# Fitting a nanobody to a DUF86 domain-containing protein

How does a binder hold on to a surface of mixed charge? This site on a DUF86 domain-containing protein sets several acidic side chains and an arginine among nonpolar patches and exposed backbone. A nanobody must find partners for these polar groups as it displaces their water. All structures and outcomes here come from prediction, so read them as informed guesses, not measurements.

The target sequence: MKDEVLSKLEKLQEYLRILRNYRSHSLEDLKKDVTLRGAVERYLEVSIECCLDIGEMIISWERARKPETYREVIEILGEIGVLPGDFADKFAPAAGFRNILVHMYAEIDVERVYLYLQRDLEDIEKFAVFVARYLEELAD

The starting nanobody: QVQLVESGGGLVQAGGSLRLSCAASGSISSANRMGWYRQAPGKQRELVAAIYSTGRTNYADSVKGRFTLSRDNAKNTVYLQMNSLKPEDTAVYYCNVIQKSEYWGQGTQVTVSS

Residues are numbered sequentially along each chain, not by an antibody scheme. Each trial modifies the best design so far, called the parent.

## 1. Arg33Phe

The binder's Arg33, in CDR1, forms a salt bridge with target Glu137 but lies near the like-charged target Arg133. What happens with a neutral ring there?

The swap is predicted to weaken binding, and the variant has no reliable placement. Losing the salt bridge probably outweighs any relief from repulsion.

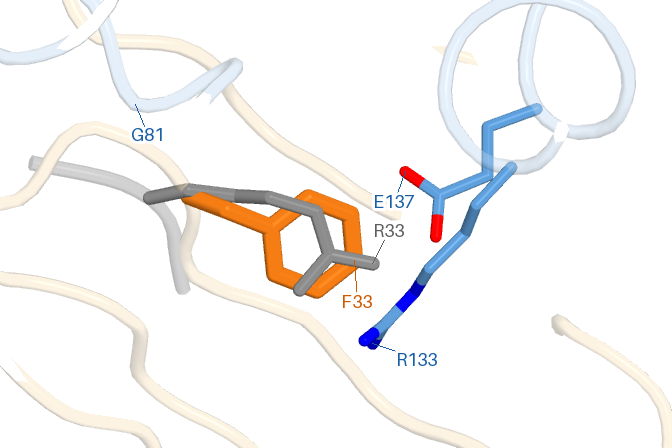
Arg33Phe overlaid on the parent's pose near target Gly81, Arg133 and Glu137, with the old side chain gray, the new one orange and target residues blue. The close-ups each come from a single predicted structure, whose polar contacts are dashed; a bond that most other predictions lack is treated as absent in the text.

## 2. Gln99Arg

In CDR3, Gln99 hydrogen bonds to target Gly85, backbone to backbone. Does its side chain matter?

Arginine ranks lower and leaves the binding mode uncertain. The parent's contacts do not explain why, since arginine offers the same backbone groups.

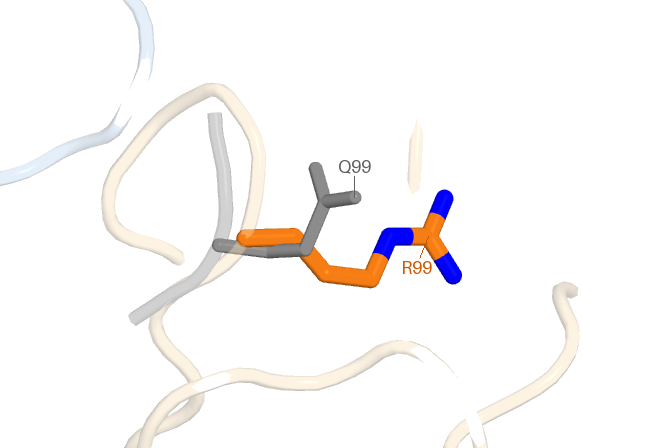
Gln99Arg, with no target residue near enough to draw.

## 3. Asn32Gly

CDR1's Asn32 hydrogen bonds to the backbone of target Gly78 and rests against Glu79. What does removing its side chain do?

The modelled interface improves greatly, and this design becomes the parent. Gly32 only grazes target Glu79, Ile80 and Gly81, so new contacts hardly account for the gain. Perhaps glycine's small size and flexibility let the loop settle more comfortably.

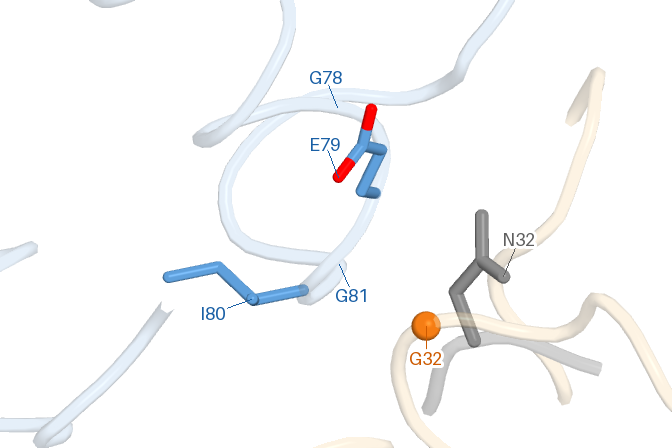
Asn32Gly beside target Gly78, Glu79, Ile80 and Gly81.

## 4. Thr54Lys

In this parent, CDR2's Thr54 nestles against target Ala64 and Ile80. How does lysine fare, with target Glu62 nearby?

Predicted binding is much weaker, and no convincing complex emerges. A long, charged chain may fit poorly where compact threonine meets nonpolar neighbours.

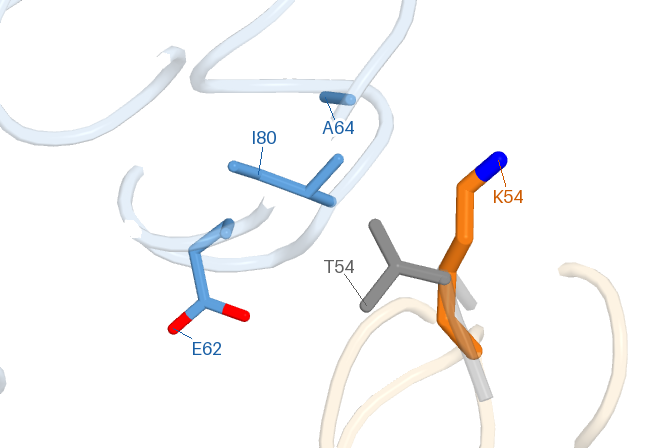
Thr54Lys near target Glu62, Ala64 and Ile80.

## 5. Arg33Tyr

The binder's Arg33 now lies against target Gly81, still paired with Glu137 and close to Arg133. Can a ring bearing a hydroxyl take its place?

The design ranks lower. Tyr33 touches target Gly81 and Glu137 and hydrogen bonds to the latter, but a neutral bond seems an incomplete substitute for the charge pair.

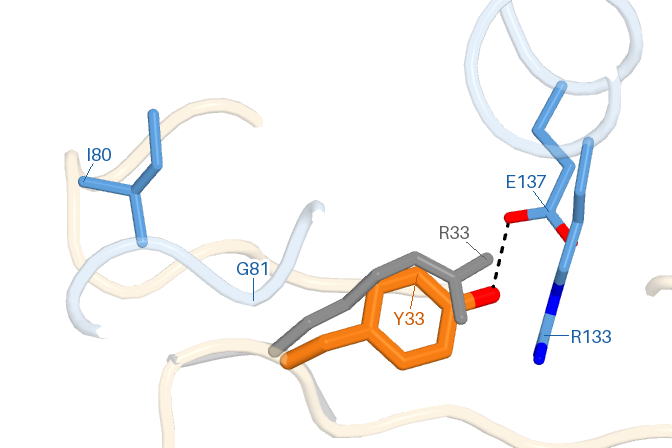
Arg33Tyr among target Ile80, Gly81, Arg133 and Glu137.

## 6. Thr54Gly

What if the binder's Thr54 gives up the side chain that meets target Ala64 and Ile80?

The modelled interface deteriorates sharply, with no trustworthy pose. Taken with the lysine result, this suggests that the position needs filling by something of modest size.

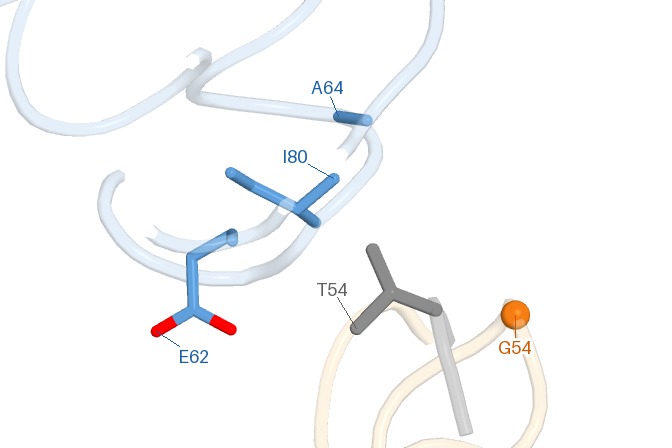
Thr54Gly near target Glu62, Ala64 and Ile80.

## 7. Ser53Ala

CDR2's Ser53 hydrogen bonds to the backbone of target Glu79. How much does its hydroxyl matter?

Removing it is predicted to weaken binding. Ala53 leans on target Ile80, while binder Tyr52 gains a hydrogen bond to target Glu137 and binder Tyr37 loses its packing against that residue. These shifts apparently do not repay the lost backbone bond.

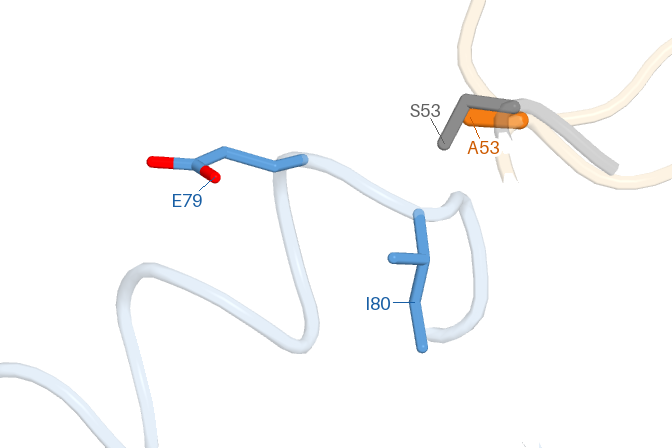
Ser53Ala beside target Glu79 and Ile80.

## 8. Asn96Leu

At the base of CDR3, Asn96 only brushes target Arg133 in this parent. Will a nonpolar residue of similar size serve?

The variant ranks far lower. Leu96 makes no consistent target contact, and binder Tyr37 loses its hydrogen bond to target Arg133, although binder Tyr52 gains one to Glu137. The asparagine may help maintain a polar setting for the target's arginine.

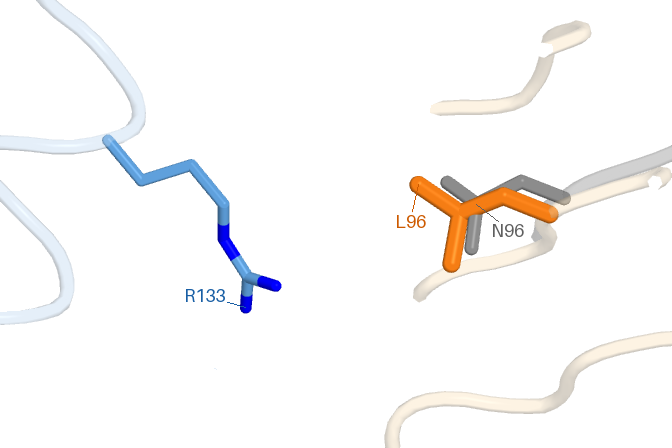
Asn96Leu near target Arg133.

## 9. Arg33Lys

The binder's Arg33 still contacts target Gly81 and bridges to Glu137, next to Arg133. Does the form of the positive charge make a difference?

Predicted binding is stronger, and Lys33 is carried forward. It keeps both the salt bridge and the proximity to Arg133, while its packing on Gly81 disappears, as does that of binder Tyr52 on target Tyr134. The contacts offer no clear explanation, though a smaller charged tip may fit more easily.

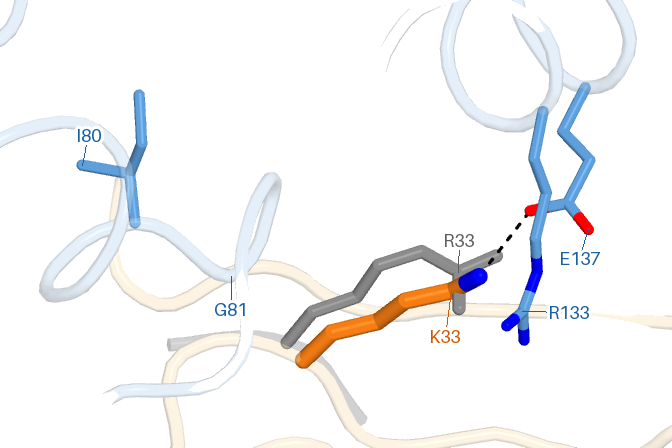
Arg33Lys among target Ile80, Gly81, Arg133 and Glu137.

## 10. Lys100Arg

CDR3's Lys100 makes backbone hydrogen bonds with the backbone of target Gly85 and Asp86. What does exchanging one basic residue for another do here?

The ranking is essentially unchanged, so the parent stays. Arg100 preserves those bonds and adds packing against Asp86, suggesting that the main chain does most of the work.

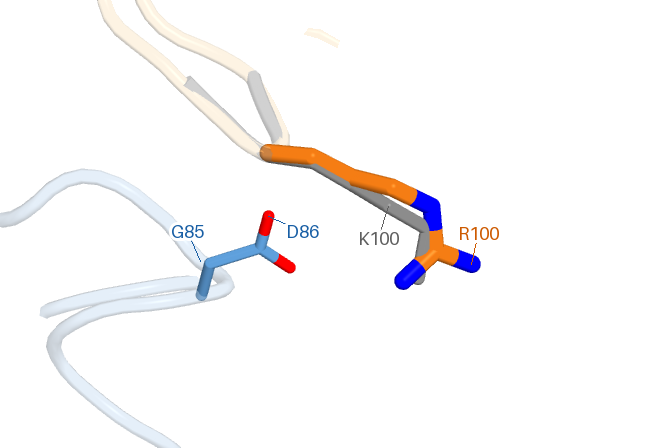
Lys100Arg beside target Gly85 and Asp86.

## 11. Glu102Tyr

CDR3's Glu102 forms a salt bridge with target Arg133. Could tyrosine, whose ring can stack with arginine, do the job?

The swap is predicted to weaken binding greatly. The nanobody adopts a different pose, with Tyr102 against target Glu62 and Arg63 and hydrogen bonded to the Glu62 backbone. The original charge pair probably helps set the binder's orientation.

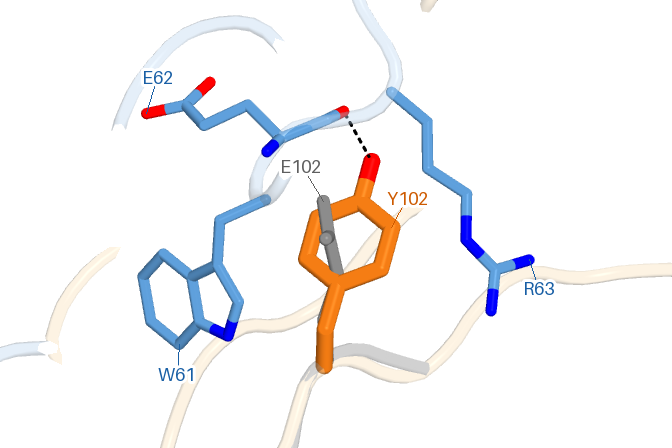
Glu102Tyr near target Trp61, Glu62 and Arg63, with the old binder overlaid on the new pose.

## 12. Arg56Thr, Asn96Arg and Ile98Val

In this parent, Arg56 lies along target Glu62 in a salt bridge, Asn96 hydrogen bonds to target Arg133, and Ile98 covers target Gly81 and Pro84. What follows when all three change?

The modelled interface deteriorates markedly, and the pose shifts. Thr56 scarcely reaches Glu62, Val98 retains only Gly81, and Arg96 bridges to target Glu137 while sitting near the like-charged Arg133. Binder Lys33 is no longer close to Arg133, and binder Tyr37 loses its bond to it. Several losses could contribute, so no single swap can be blamed.

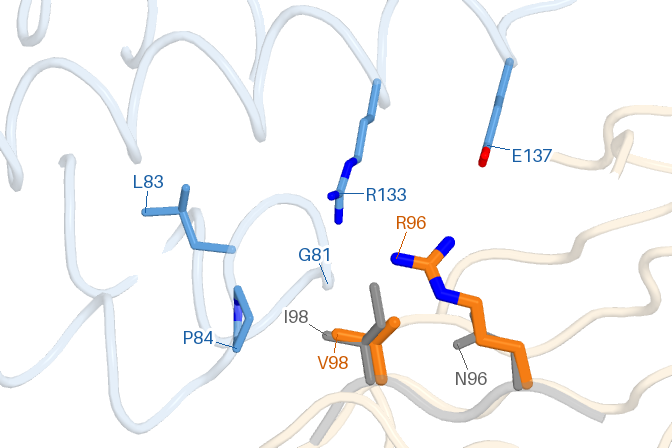
Ile98Val and Asn96Arg near target Gly81, Leu83, Pro84, Arg133 and Glu137.

## 13. Tyr52Lys

CDR2's Tyr52 now makes only glancing contact with target Ile80 and Glu137. How does a positive charge behave in its place?

The design ranks much lower. Yet Lys52 forms a salt bridge with target Glu62 and touches Tyr134, and binder Arg56 gains a hydrogen bond to the backbone of target Trp61. These contacts do not explain the drop; the ring may support the loop's shape.

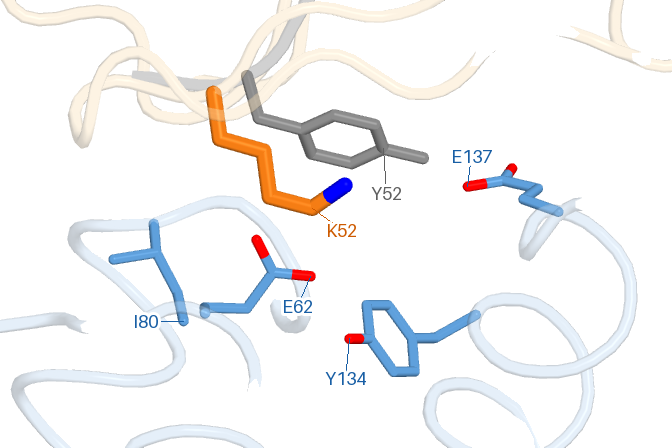
Tyr52Lys among target Glu62, Ile80, Tyr134 and Glu137.

## 14. Asn96Ile

The binder's Asn96 hydrogen bonds to target Arg133. What does branched isoleucine do there?

Predicted binding is far weaker, and the nanobody cannot be placed with confidence. Like leucine, isoleucine offers the arginine no hydrogen bond acceptor on its side chain, which is the likely problem.

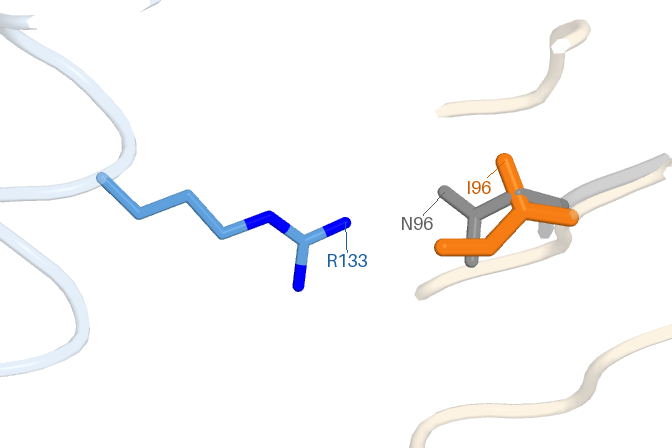
Asn96Ile overlaid on the parent's pose near target Arg133.

## 15. Gly32Leu, Ile98Phe and Gln99Tyr

The binder's Gly32 skims target Glu79, Ile80 and Gly81, Ile98 rests on target Gly81 and Pro84, and Gln99 pairs with the target's Gly85 backbone. How does added bulk at all three fare?

The variant ranks far lower and yields no dependable pose. Crowding is plausible, but the three effects cannot be separated.

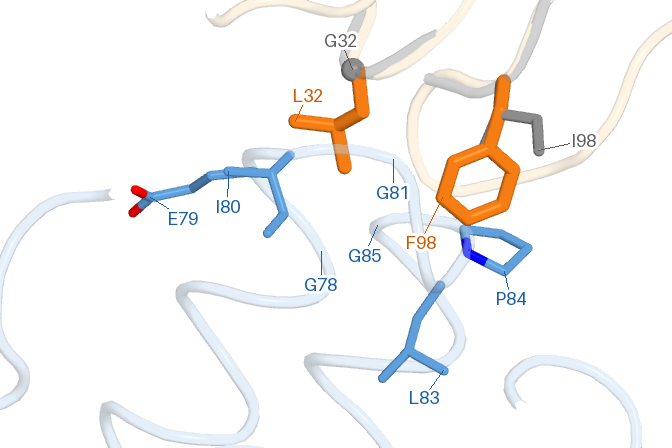
Ile98Phe and Gly32Leu overlaid on the parent's pose near target Gly78 to Gly81 and Leu83 to Gly85.

## 16. Gly32Arg, Thr54Gly and Lys100Arg

Besides Gly32's light contacts, the parent has Thr54 hydrogen bonded to target Glu62 and resting on Ile80, and Lys100 paired with the backbone of target Gly85 and Asp86. What do these swaps do together?

They are predicted to weaken binding severely, leaving the pose unresolved. Earlier, Thr54Gly alone was very costly and Lys100Arg was neutral, so losing the threonine may be explanation enough. The effect of Arg32 remains unknown.

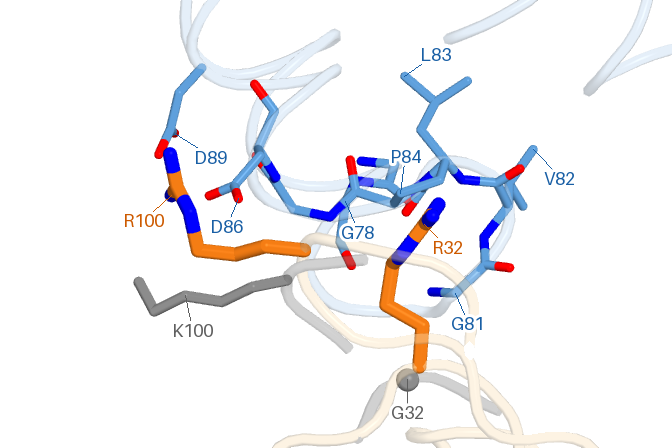
Lys100Arg and Gly32Arg overlaid on the parent's pose near target residues including Gly78, Gly81, Gly85, Asp86 and Asp89.

## 17. Asn58Gln, Lys100Asn and Glu102Asp

The binder's Asn58 hydrogen bonds to the backbone of target Glu137, Lys100 to that of Gly85 and Asp86, and Glu102 bridges to target Arg133. What comes of changing their reach while keeping all three polar?

The modelled interface improves, and all three swaps are kept. Gln58 only brushes target Glu137, Leu138 and Ala139. Asn100 keeps the backbone bonds and adds a hydrogen bond and packing with Asp86, while Asp102 preserves the salt bridge. The closer fit at Asp86 may help, but no swap was tested alone.

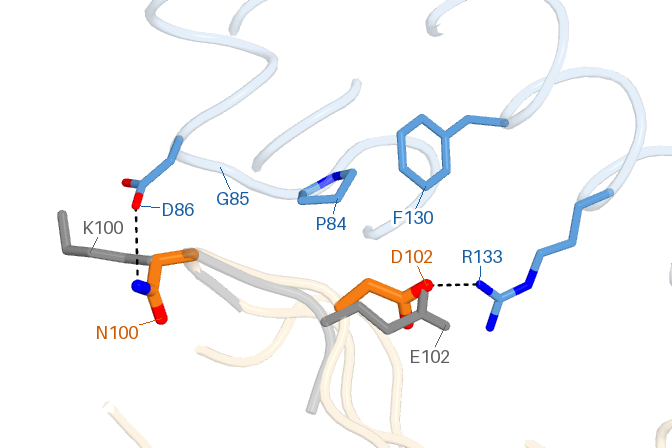
Lys100Asn and Glu102Asp near target Pro84, Gly85, Asp86, Phe130 and Arg133.

## What does this target want?

The best design carries Asn32Gly, Arg33Lys, Asn58Gln, Lys100Asn and Glu102Asp. It ranks far above the start, and its interface is predicted with confidence.

Its sequence: QVQLVESGGGLVQAGGSLRLSCAASGSISSAGKMGWYRQAPGKQRELVAAIYSTGRTQYADSVKGRFTLSRDNAKNTVYLQMNSLKPEDTAVYYCNVIQNSDYWGQGTQVTVSS

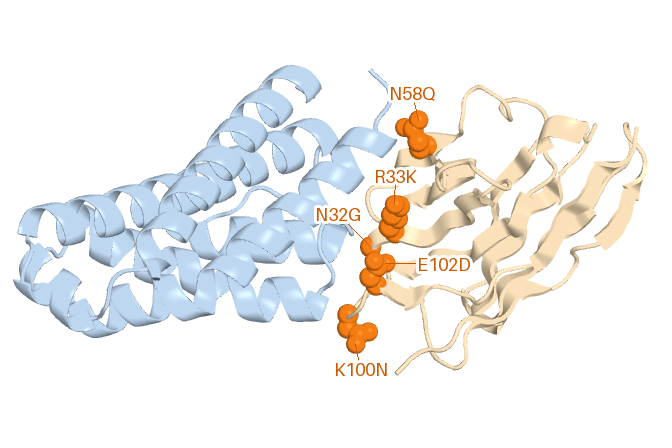
The final complex, with the target pale blue, the binder pale orange and side chains that differ from the start as orange spheres.

The predictions favor complementary partners for the target's Arg133 and Glu137: an acid at binder position 102, polar asparagine at 96, and a positive charge at 33, preferably lysine. The framework joins in, with Tyr37 hydrogen bonding to both target residues and Leu47 resting against Glu137.

Around target Glu62, Glu79 and Ile80, the modelled binder does best with glycine at 32 and the small hydroxyl-bearing Ser53 and Thr54, while Arg56 supplies a salt bridge. In CDR3, Ile98 covers target Gly81 and Pro84, and positions 99 and 100 pair through their backbones with Gly85 and Asp86. Position 100 tolerates several polar side chains.

The predictions argue against aromatic rings at 33 or 102, nonpolar residues at 96, arginine at 99, lysine at 52 or 54, and stripping the hydroxyl from 53 or the side chain from 54. They also caution against adding bulk at 32, 98 and 99 together.